# Minibinder design review: Streptomyces S-adenosyl methyltransferase

The target was an S-adenosyl methyltransferase from Streptomyces.

Target sequence: MHDPDAILERAARTLDFSRPVALTMLGVVNFIMDTDRARAIVRRLLDGVPSGSYLVISHPTTEVDGEAMTEAVRYWNSQGSAPMTLRTREELLRLFDGVDVLEPGVVSCSRWRPAPSGKDEIVDVTHFCGVAKKP

Starting binder: MSEIEILELFEVEVDGEVLDVALPDPDNLGEQKKFLESLDKNSPEYKAFSIYLKGLKFIQGSEEGAKEFIKEIFKKIRNN

Modelled complex:
Amino acid sequence: MHDPDAILERAARTLDFSRPVALTMLGVVNFIMDTDRARAIVRRLLDGVPSGSYLVISHPTTEVDGEAMTEAVRYWNSQGSAPMTLRTREELLRLFDGVDVLEPGVVSCSRWRPAPSGKDEIVDVTHFCGVAKKP
Amino acid sequence: MSEIEILELFEVEVDGEVLDVALPDPDNLGEQKKFLESLDKNSPEYKAFSIYLKGLKFIQGSEEGAKEFIKEIFKKIRNN
Repeated sequence: MHDPDAILERAARTLDFSRPVALTMLGVVNFIMDTDRARAIVRRLLDGVPSGSYLVISHPTTEVDGEAMTEAVRYWNSQGSAPMTLRTREELLRLFDGVDVLEPGVVSCSRWRPAPSGKDEIVDVTHFCGVAKKP
Repeated sequence: MSEIEILELFEVEVDGEVLDVALPDPDNLGEQKKFLESLDKNSPEYKAFSIYLKGLKFIQGSEEGAKEFIKEIFKKIRNN
């Protein structure tokens, strides 16, 4: 995920950019170690799509099982794999600059508009997600 | 450095409008699964990475899992 112009060019071969699209980045932005660069990449992708398009991001976090998550990522990075990082809710919100973040904001994926039921067992998962609409 | 390929294009409906969805394939999902399987199951590394991967599998445990997650999101937007 380091050349958003190439991504948009490939998408344009199939997508109709005369109407809104959904940009979905599930477990992808965590491989962009620098948050400012991640923000720039997301902004470039958003610049290539029309108003009314959606952005969906999911991302591993330190805020659920953070000790285990930190060790998991530390070990993964130590073994010569493509490096990744964890992000807090606040860091993830910075990726949504300039777009209308839908309620409930950036939350554990299990808590993003869960089914209305008497479930006593909604359990946070180790990935957060957020959904936004491009104004 | 991983390159992202668009895995699947599909349509969802939001408020009477059809919305094309681009679902990038994170080229490392299979690599992450293989990484876990290579670890000693009794090791602290295995236990930690199992927790990480369980969270990832909630969203995209398979190609169809990721599509269903996205379809559910847009279904919930439509109901708002």

All structures and binding effects described here came from computation rather than experiment.

## p.Ser2Lys, p.Asp20Pro, p.Gln32Met, p.Glu45Thr

These binder swaps left predicted affinity about unchanged, so the starting design remained the parent sequence. On the binder's second strand, Pro20 gave up aspartate's salt bridge to target Arg19 but kept the backbone hydrogen bond to target Ala22, suggesting that the bridge was dispensable. Binder Met32 and Thr45 still met target Trp76 and Tyr75, respectively.

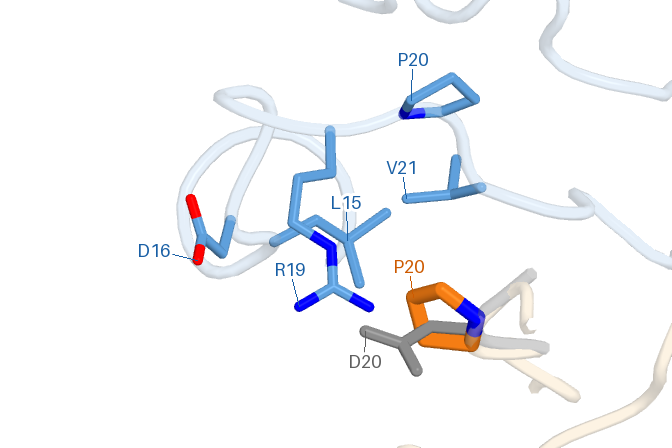
The p.Asp20Pro swap (old side chain gray, new orange) beside target Leu15, Arg19 and Val21 (blue). These views use one predicted model apiece and draw its polar contacts as dashes; some don't hold up in repeat predictions, and the text doesn't count them.

## p.Asp20Asn, p.Ala22Ser, p.Glu45Pro, p.Ala66Asp

This mutant brought a large predicted loss. The binder shifted, and its positions 20 and 22 both lost their backbone hydrogen bonds to target Ala22. Binder Pro45, a poor helix former, left target Tyr75 for Glu71 and Ala72. Broken strand pairing plausibly contributed.

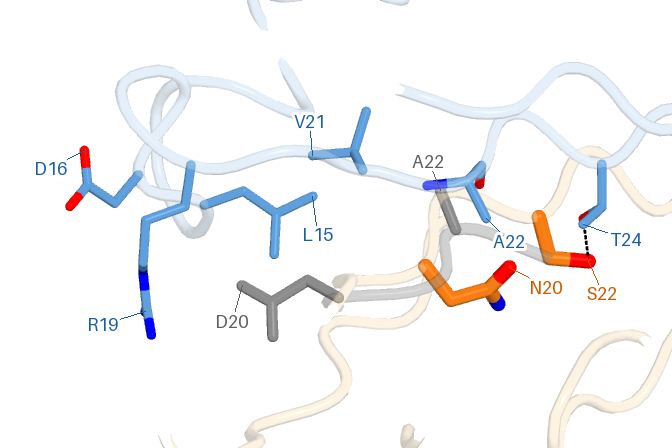
The p.Asp20Asn and p.Ala22Ser swaps near target Arg19, Ala22 and Thr24.

## p.Phe49Leu, p.Gly55Gln, p.Phe58Leu, p.Phe69Tyr

Predicted affinity fell sharply. In the parent sequence, Phe49 lay against target Ala72 and Trp76, while binder Phe58 and Phe69 shared target Cys109. Altering these rings together may have disrupted hydrophobic packing, but the mutant could not be placed reliably enough to tell.

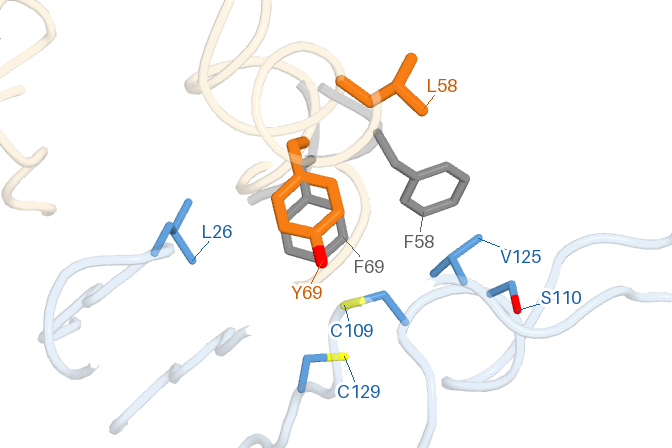
The p.Phe69Tyr and p.Phe58Leu swaps near target Leu26, Cys109 and Val125.

## p.Glu31Phe, p.Gln32Val, p.Gln60Ser, p.Ile70Gln

These swaps were expected to hurt binding badly, and no dependable complex emerged. Ile70, on the binder's third helix, had covered target Thr24, Leu26 and Val56. A polar amide probably suited that largely nonpolar patch poorly, although the other swaps could have contributed.

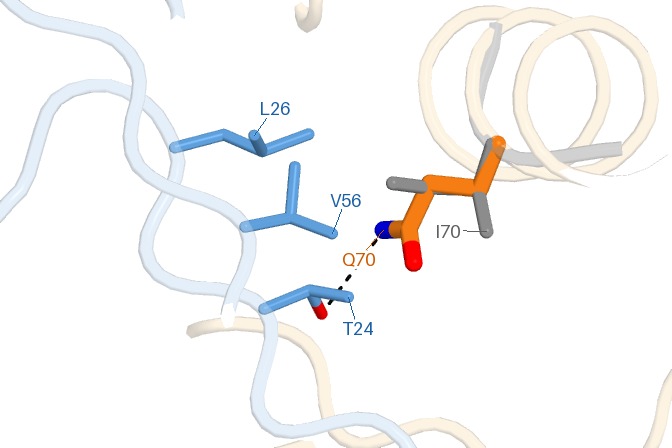
The p.Ile70Gln swap beside target Thr24, Leu26 and Val56.

## p.Asp20Glu, p.Gln32Asn, p.Ala48Ile, p.Ile73Tyr

The result was a steep predicted loss, with the binder's placement uncertain. Binder Ala48 had sat against target helix residues Ala68, Glu71 and Ala72, and binder Ile73 against target Trp112 and Val131. Larger side chains may have crowded either site.

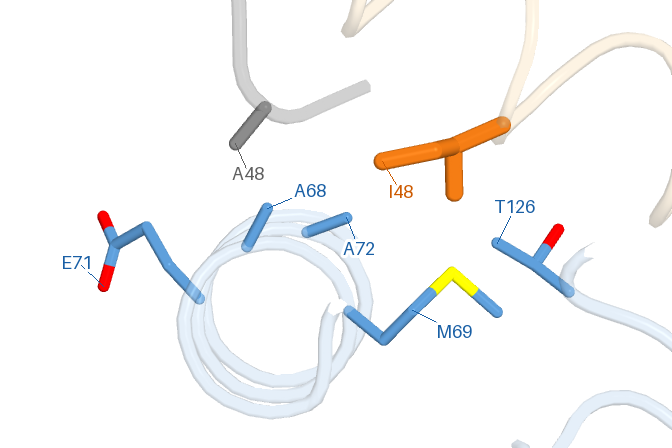
The p.Ala48Ile swap, superposed near target Ala68, Glu71 and Ala72.

## p.Val14Trp, p.Asp20Tyr, p.Lys76Leu, p.Ile77Trp

This combination was predicted to impair binding severely. The binder moved, and none of the new residues held a lasting contact. Strand pairing at target Ala22 disappeared, along with binder Lys76's hydrogen bonds to target Arg113 and binder Ile77's packing against target Tyr54 and Leu102. The added aromatic bulk perhaps did not fit.

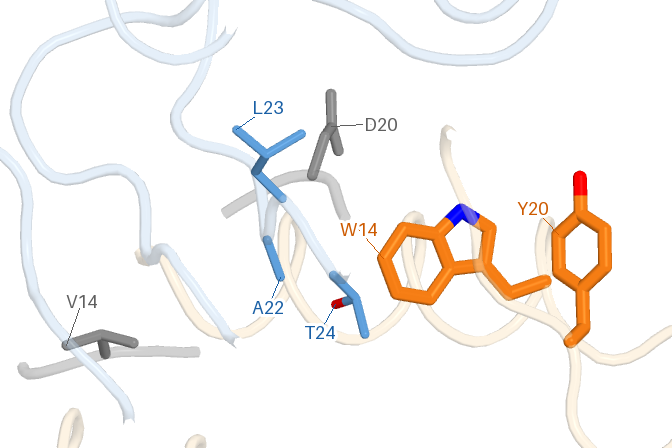
The p.Asp20Tyr and p.Val14Trp swaps, superposed near target Ala22, Leu23 and Thr24.

## p.Gln32Ile, p.Ile70Ser, p.Phe74His, p.Asn80Pro

Predicted affinity fell far below that of the parent sequence. Binder Ile70 and Phe74 had covered the target's sheet around Val56, so smaller or more polar replacements plausibly weakened that hydrophobic cover. The modelled complex was too uncertain to confirm this.

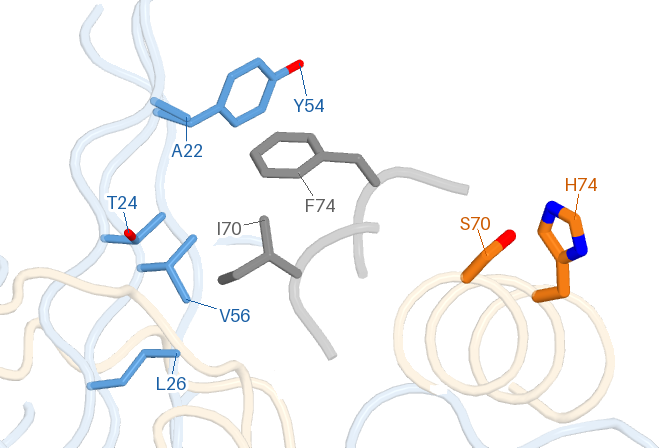
The p.Phe74His and p.Ile70Ser swaps, superposed near target Thr24, Tyr54 and Val56.

## p.Val18Ala, p.Gly55Ile, p.Phe58Lys, p.Arg78Lys

These swaps were expected to hurt binding. Binder Ile55 gained packing against target Val125 and His127, but binder Lys58 lost the ring's contacts with target Cys109, Ser110 and Val125. That loss, with rearranged contacts along the binder's second helix, may have outweighed the addition.

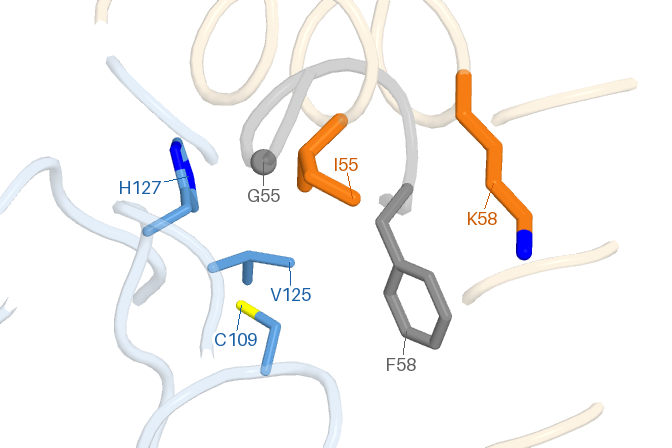
The p.Gly55Ile and p.Phe58Lys swaps, superposed near target Cys109, Val125 and His127.

## p.Leu9Tyr, p.Leu19Ala, p.Leu56Asn, p.Ile73Phe

The mutant showed a predicted loss. Binder Phe73 additionally reached target Val56, but both binder strands shed packing: position 9 against target Thr14 and Leu15, and position 19 against target Pro20, Val21 and Tyr54. Leucine apparently fitted these surfaces better than bulky tyrosine or short alanine.

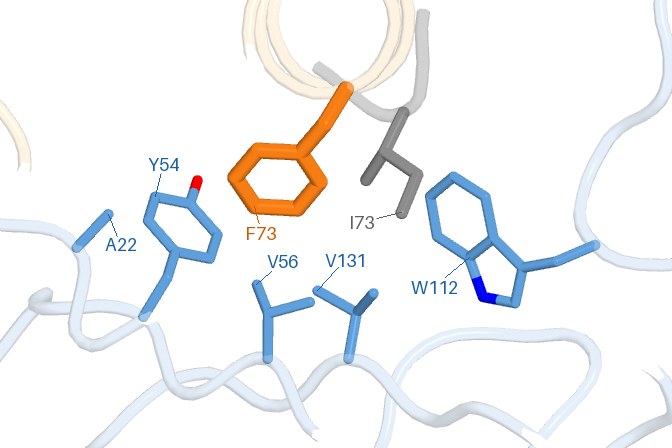
The p.Ile73Phe swap among target Val56, Trp112 and Val131.

## p.Leu23Ile, p.Gln32Lys, p.Glu45Arg, p.Leu56Phe

Predicted affinity fell. Binder Arg45 formed a salt bridge with target Glu71 but also approached target Arg74, whose like charge may have offset it. Binder Ile23 lost leucine's contact with target Leu26, and the backbone bond between binder Ala22 and target Ala22 disappeared.

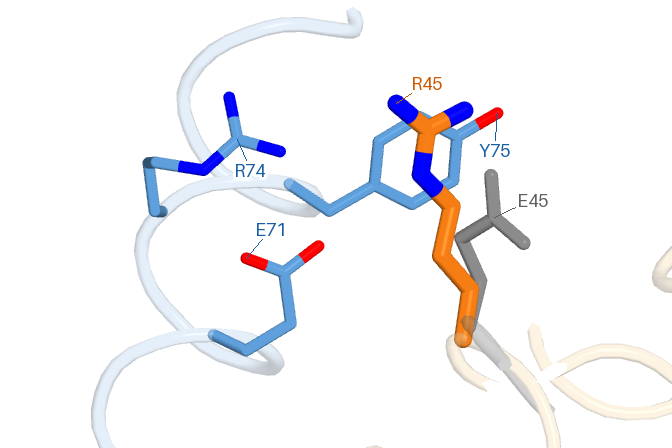
The p.Glu45Arg swap beside target Glu71, Arg74 and Tyr75.

## p.Ala22Ile, p.Pro24Leu, p.Ile51Lys

This mutant gave a predicted gain and became the parent sequence. Binder Ile22 kept its strand pairing and added side-chain packing against target Ala11, Leu15, Phe17 and Leu23. Binder Leu24, which has the backbone NH that proline lacks, paired with target Thr24 and touched Met25. Binder Lys51 turned packing against target Asp65 into a salt bridge. Any of these could have helped.

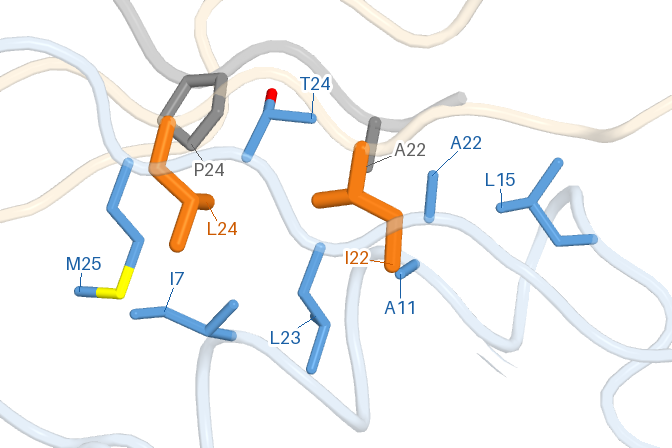
The p.Ala22Ile and p.Pro24Leu swaps near target Ala11, Leu15, Thr24 and Met25.

## p.Leu9Met, p.Gln32Val, p.Phe35Ile, p.Phe58Thr

Predicted binding held about level, and the swaps were not kept. Binder Met9 and Ile35 preserved packing around target Leu15 and Trp76, respectively, suggesting tolerance for other hydrophobic shapes. Binder Phe58 already lacked a stable contact in this parent sequence, so threonine had little to lose.

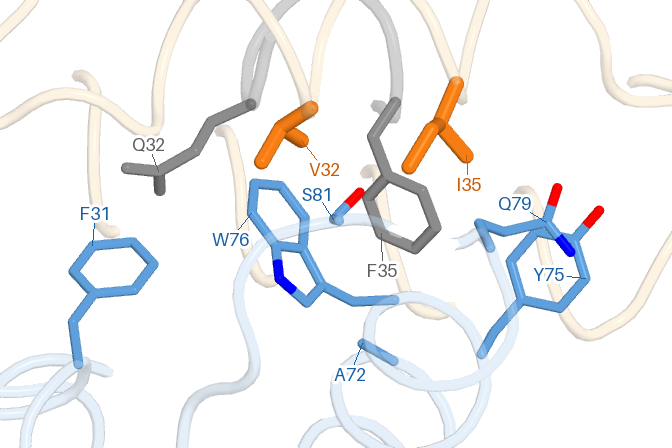
The p.Phe35Ile and p.Gln32Val swaps near target Phe31, Tyr75, Trp76 and Gln79.

## p.Leu24Tyr, p.Gln32Tyr, p.Ala66Ile

Together these were predicted to impair binding. Binder Tyr24 stayed paired with target Thr24 and newly reached Ile7, Val28 and Leu45, while binder Ile4 lost target Ile7 and Ile32. The ring may have displaced the binder's N-terminal segment, though the contacts did not clearly explain the loss.

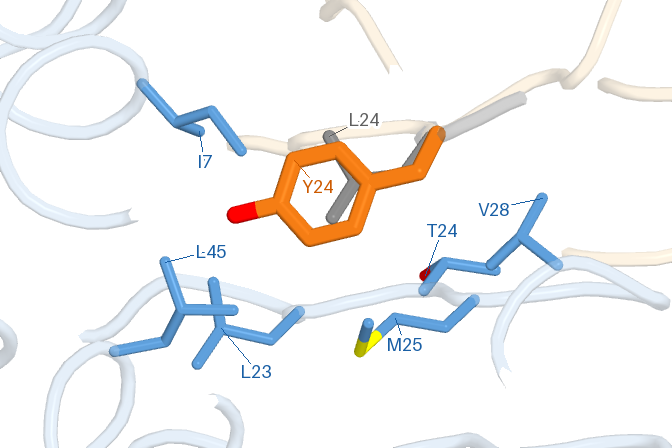
The p.Leu24Tyr swap among target Ile7, Met25, Val28 and Leu45.

## p.Glu8Tyr, p.Asp25Ile, p.Tyr52Met, p.Asn79Lys

Predicted affinity rose, and all four swaps were carried forward. On the binder's second helix, flexible Met52 kept tyrosine's packing against target Pro60 and Met69 but lost its hydrogen bond to Asn30. Binder Ile25 only grazed target Leu26 and Val28, and binder Tyr8 and Lys79 made no persistent contact. Removing a charge beside nonpolar residues may have helped, but the cause remained unclear.

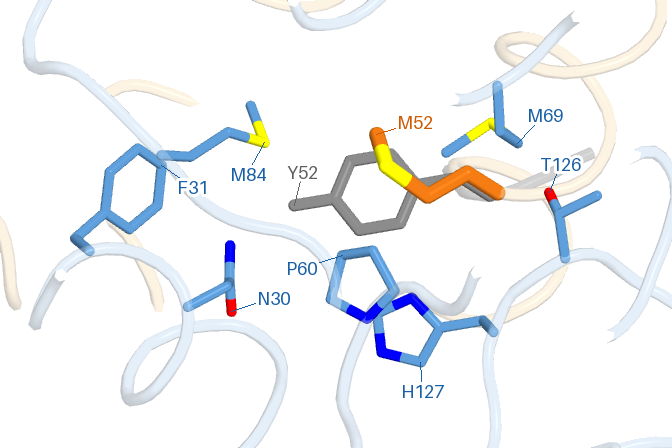
The p.Tyr52Met swap near target Asn30, Pro60, Met69 and His127.

## p.Gln32Met, p.Glu37Gln, p.Phe49Tyr, p.Ile70Met

These swaps were expected to help binding and entered the parent sequence. Met32, on the binder's first helix, lay against target Phe31 as well as Trp76, an aromatic setting that generally suits methionine. Binder Tyr49 kept target Ala72 but lost Met84, binder Met70 stayed on target Thr24, and binder Gln37 remained unengaged. Met32 had also appeared in the neutral first mutant, so it could not take sole credit.

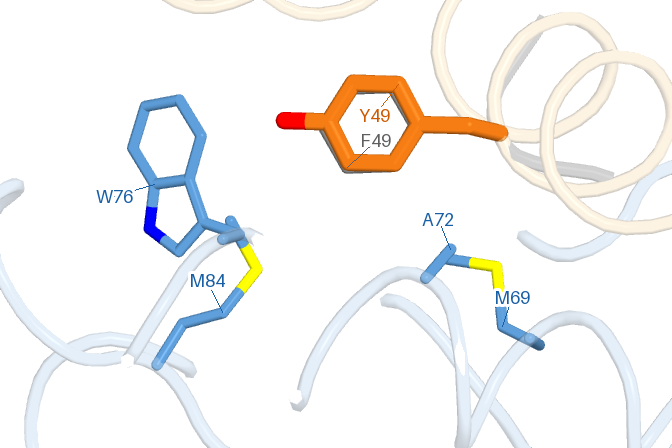
The p.Phe49Tyr swap near target Ala72, Trp76 and Met84.

## p.Leu9Val, p.Glu45Gln, p.Ala48Arg, p.Asn80Asp

A large predicted loss followed. New salt bridges joined binder Arg48 to target Asp65 and binder Asp80 to target Arg113. However, Arg48 gave up alanine's packing against target Ala68 and Met69 and its backbone bond to Thr126, and binder Val9 no longer reached target Arg10. Close fit seemed to matter more than added charge pairs.

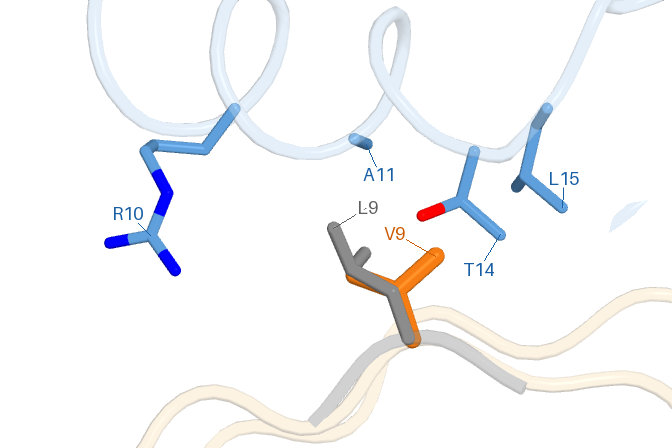
The p.Leu9Val swap beside target Arg10, Ala11, Thr14 and Leu15.

## p.Tyr49Phe, p.Lys51Leu, p.Leu56Asn

Predicted affinity barely moved, and the parent sequence was retained. Binder Leu51 lost the salt bridge to target Asp65 while staying against Val125 and Thr126. Binder Phe49 regained target Met84, and binder Asn56 added a hydrogen bond to target Ser58. These changes may have balanced out.

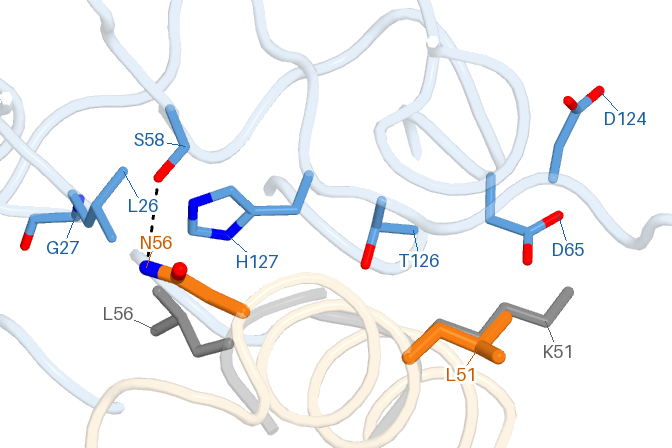
The p.Lys51Leu and p.Leu56Asn swaps near target Ser58, Asp65, Thr126 and His127.

## p.Ile22Ala, p.Leu24Pro, p.Tyr49Phe

Restoring these starting residues was predicted to impair binding. Binder Ala22 kept its backbone bonds but lost packing against target Ala11, Val21 and Leu23, while binder Pro24 lost pairing with target Thr24 and Leu26. Since p.Tyr49Phe had been tolerated in the preceding mutant, the strand swaps were the likelier cause.

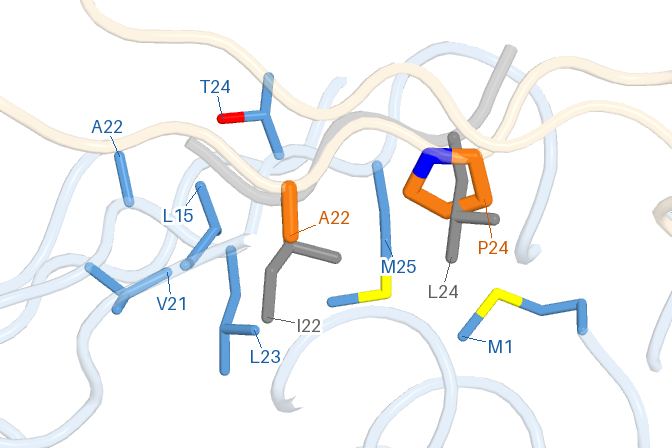
The p.Ile22Ala and p.Leu24Pro swaps near target Val21, Leu23, Thr24 and Met25.

## The final design and what the predictions favored

The best design carried p.Glu8Tyr, p.Ala22Ile, p.Pro24Leu, p.Asp25Ile, p.Gln32Met, p.Glu37Gln, p.Phe49Tyr, p.Ile51Lys, p.Tyr52Met, p.Ile70Met and p.Asn79Lys. It showed a large predicted gain over the start, with a confidently modelled interface.

Final binder: MSEIEILYLFEVEVDGEVLDVILLIPDNLGEMKKFLQSLDKNSPEYKAYSKMLKGLKFIQGSEEGAKEFMKEIFKKIRKN

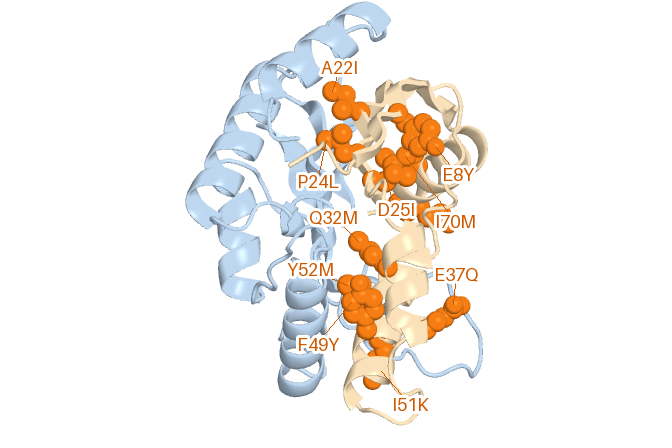
The final complex, with the target pale blue, the binder pale orange and side chains that differ from the start as orange spheres.

The predictions favored a binder strand whose positions 20, 22 and 24 paired with the backbone of target Ala22, Thr24 and Leu26. Aliphatic side chains suited this region: isoleucine at binder position 22, leucine at 19 and 24, and leucine or methionine at 9.

On the binder's helices, they favored hydrophobic residues at 32 and 35 against target Trp76, a small residue at 48 beside target Ala68, and methionine at 52 against target Pro60 and Met69. Nonpolar binder residues at 69, 70 and 77 covered the target's sheet, with binder Lys76 bonded to target Arg113.

Changes to avoid were those that broke strand pairing, put proline or tyrosine at binder position 24, enlarged 48, or made 70 and 74 polar. Extra salt bridges did not rescue mutants that lost packing or backbone bonds. Because every mutant combined several swaps, each of these position-level preferences remained an inference.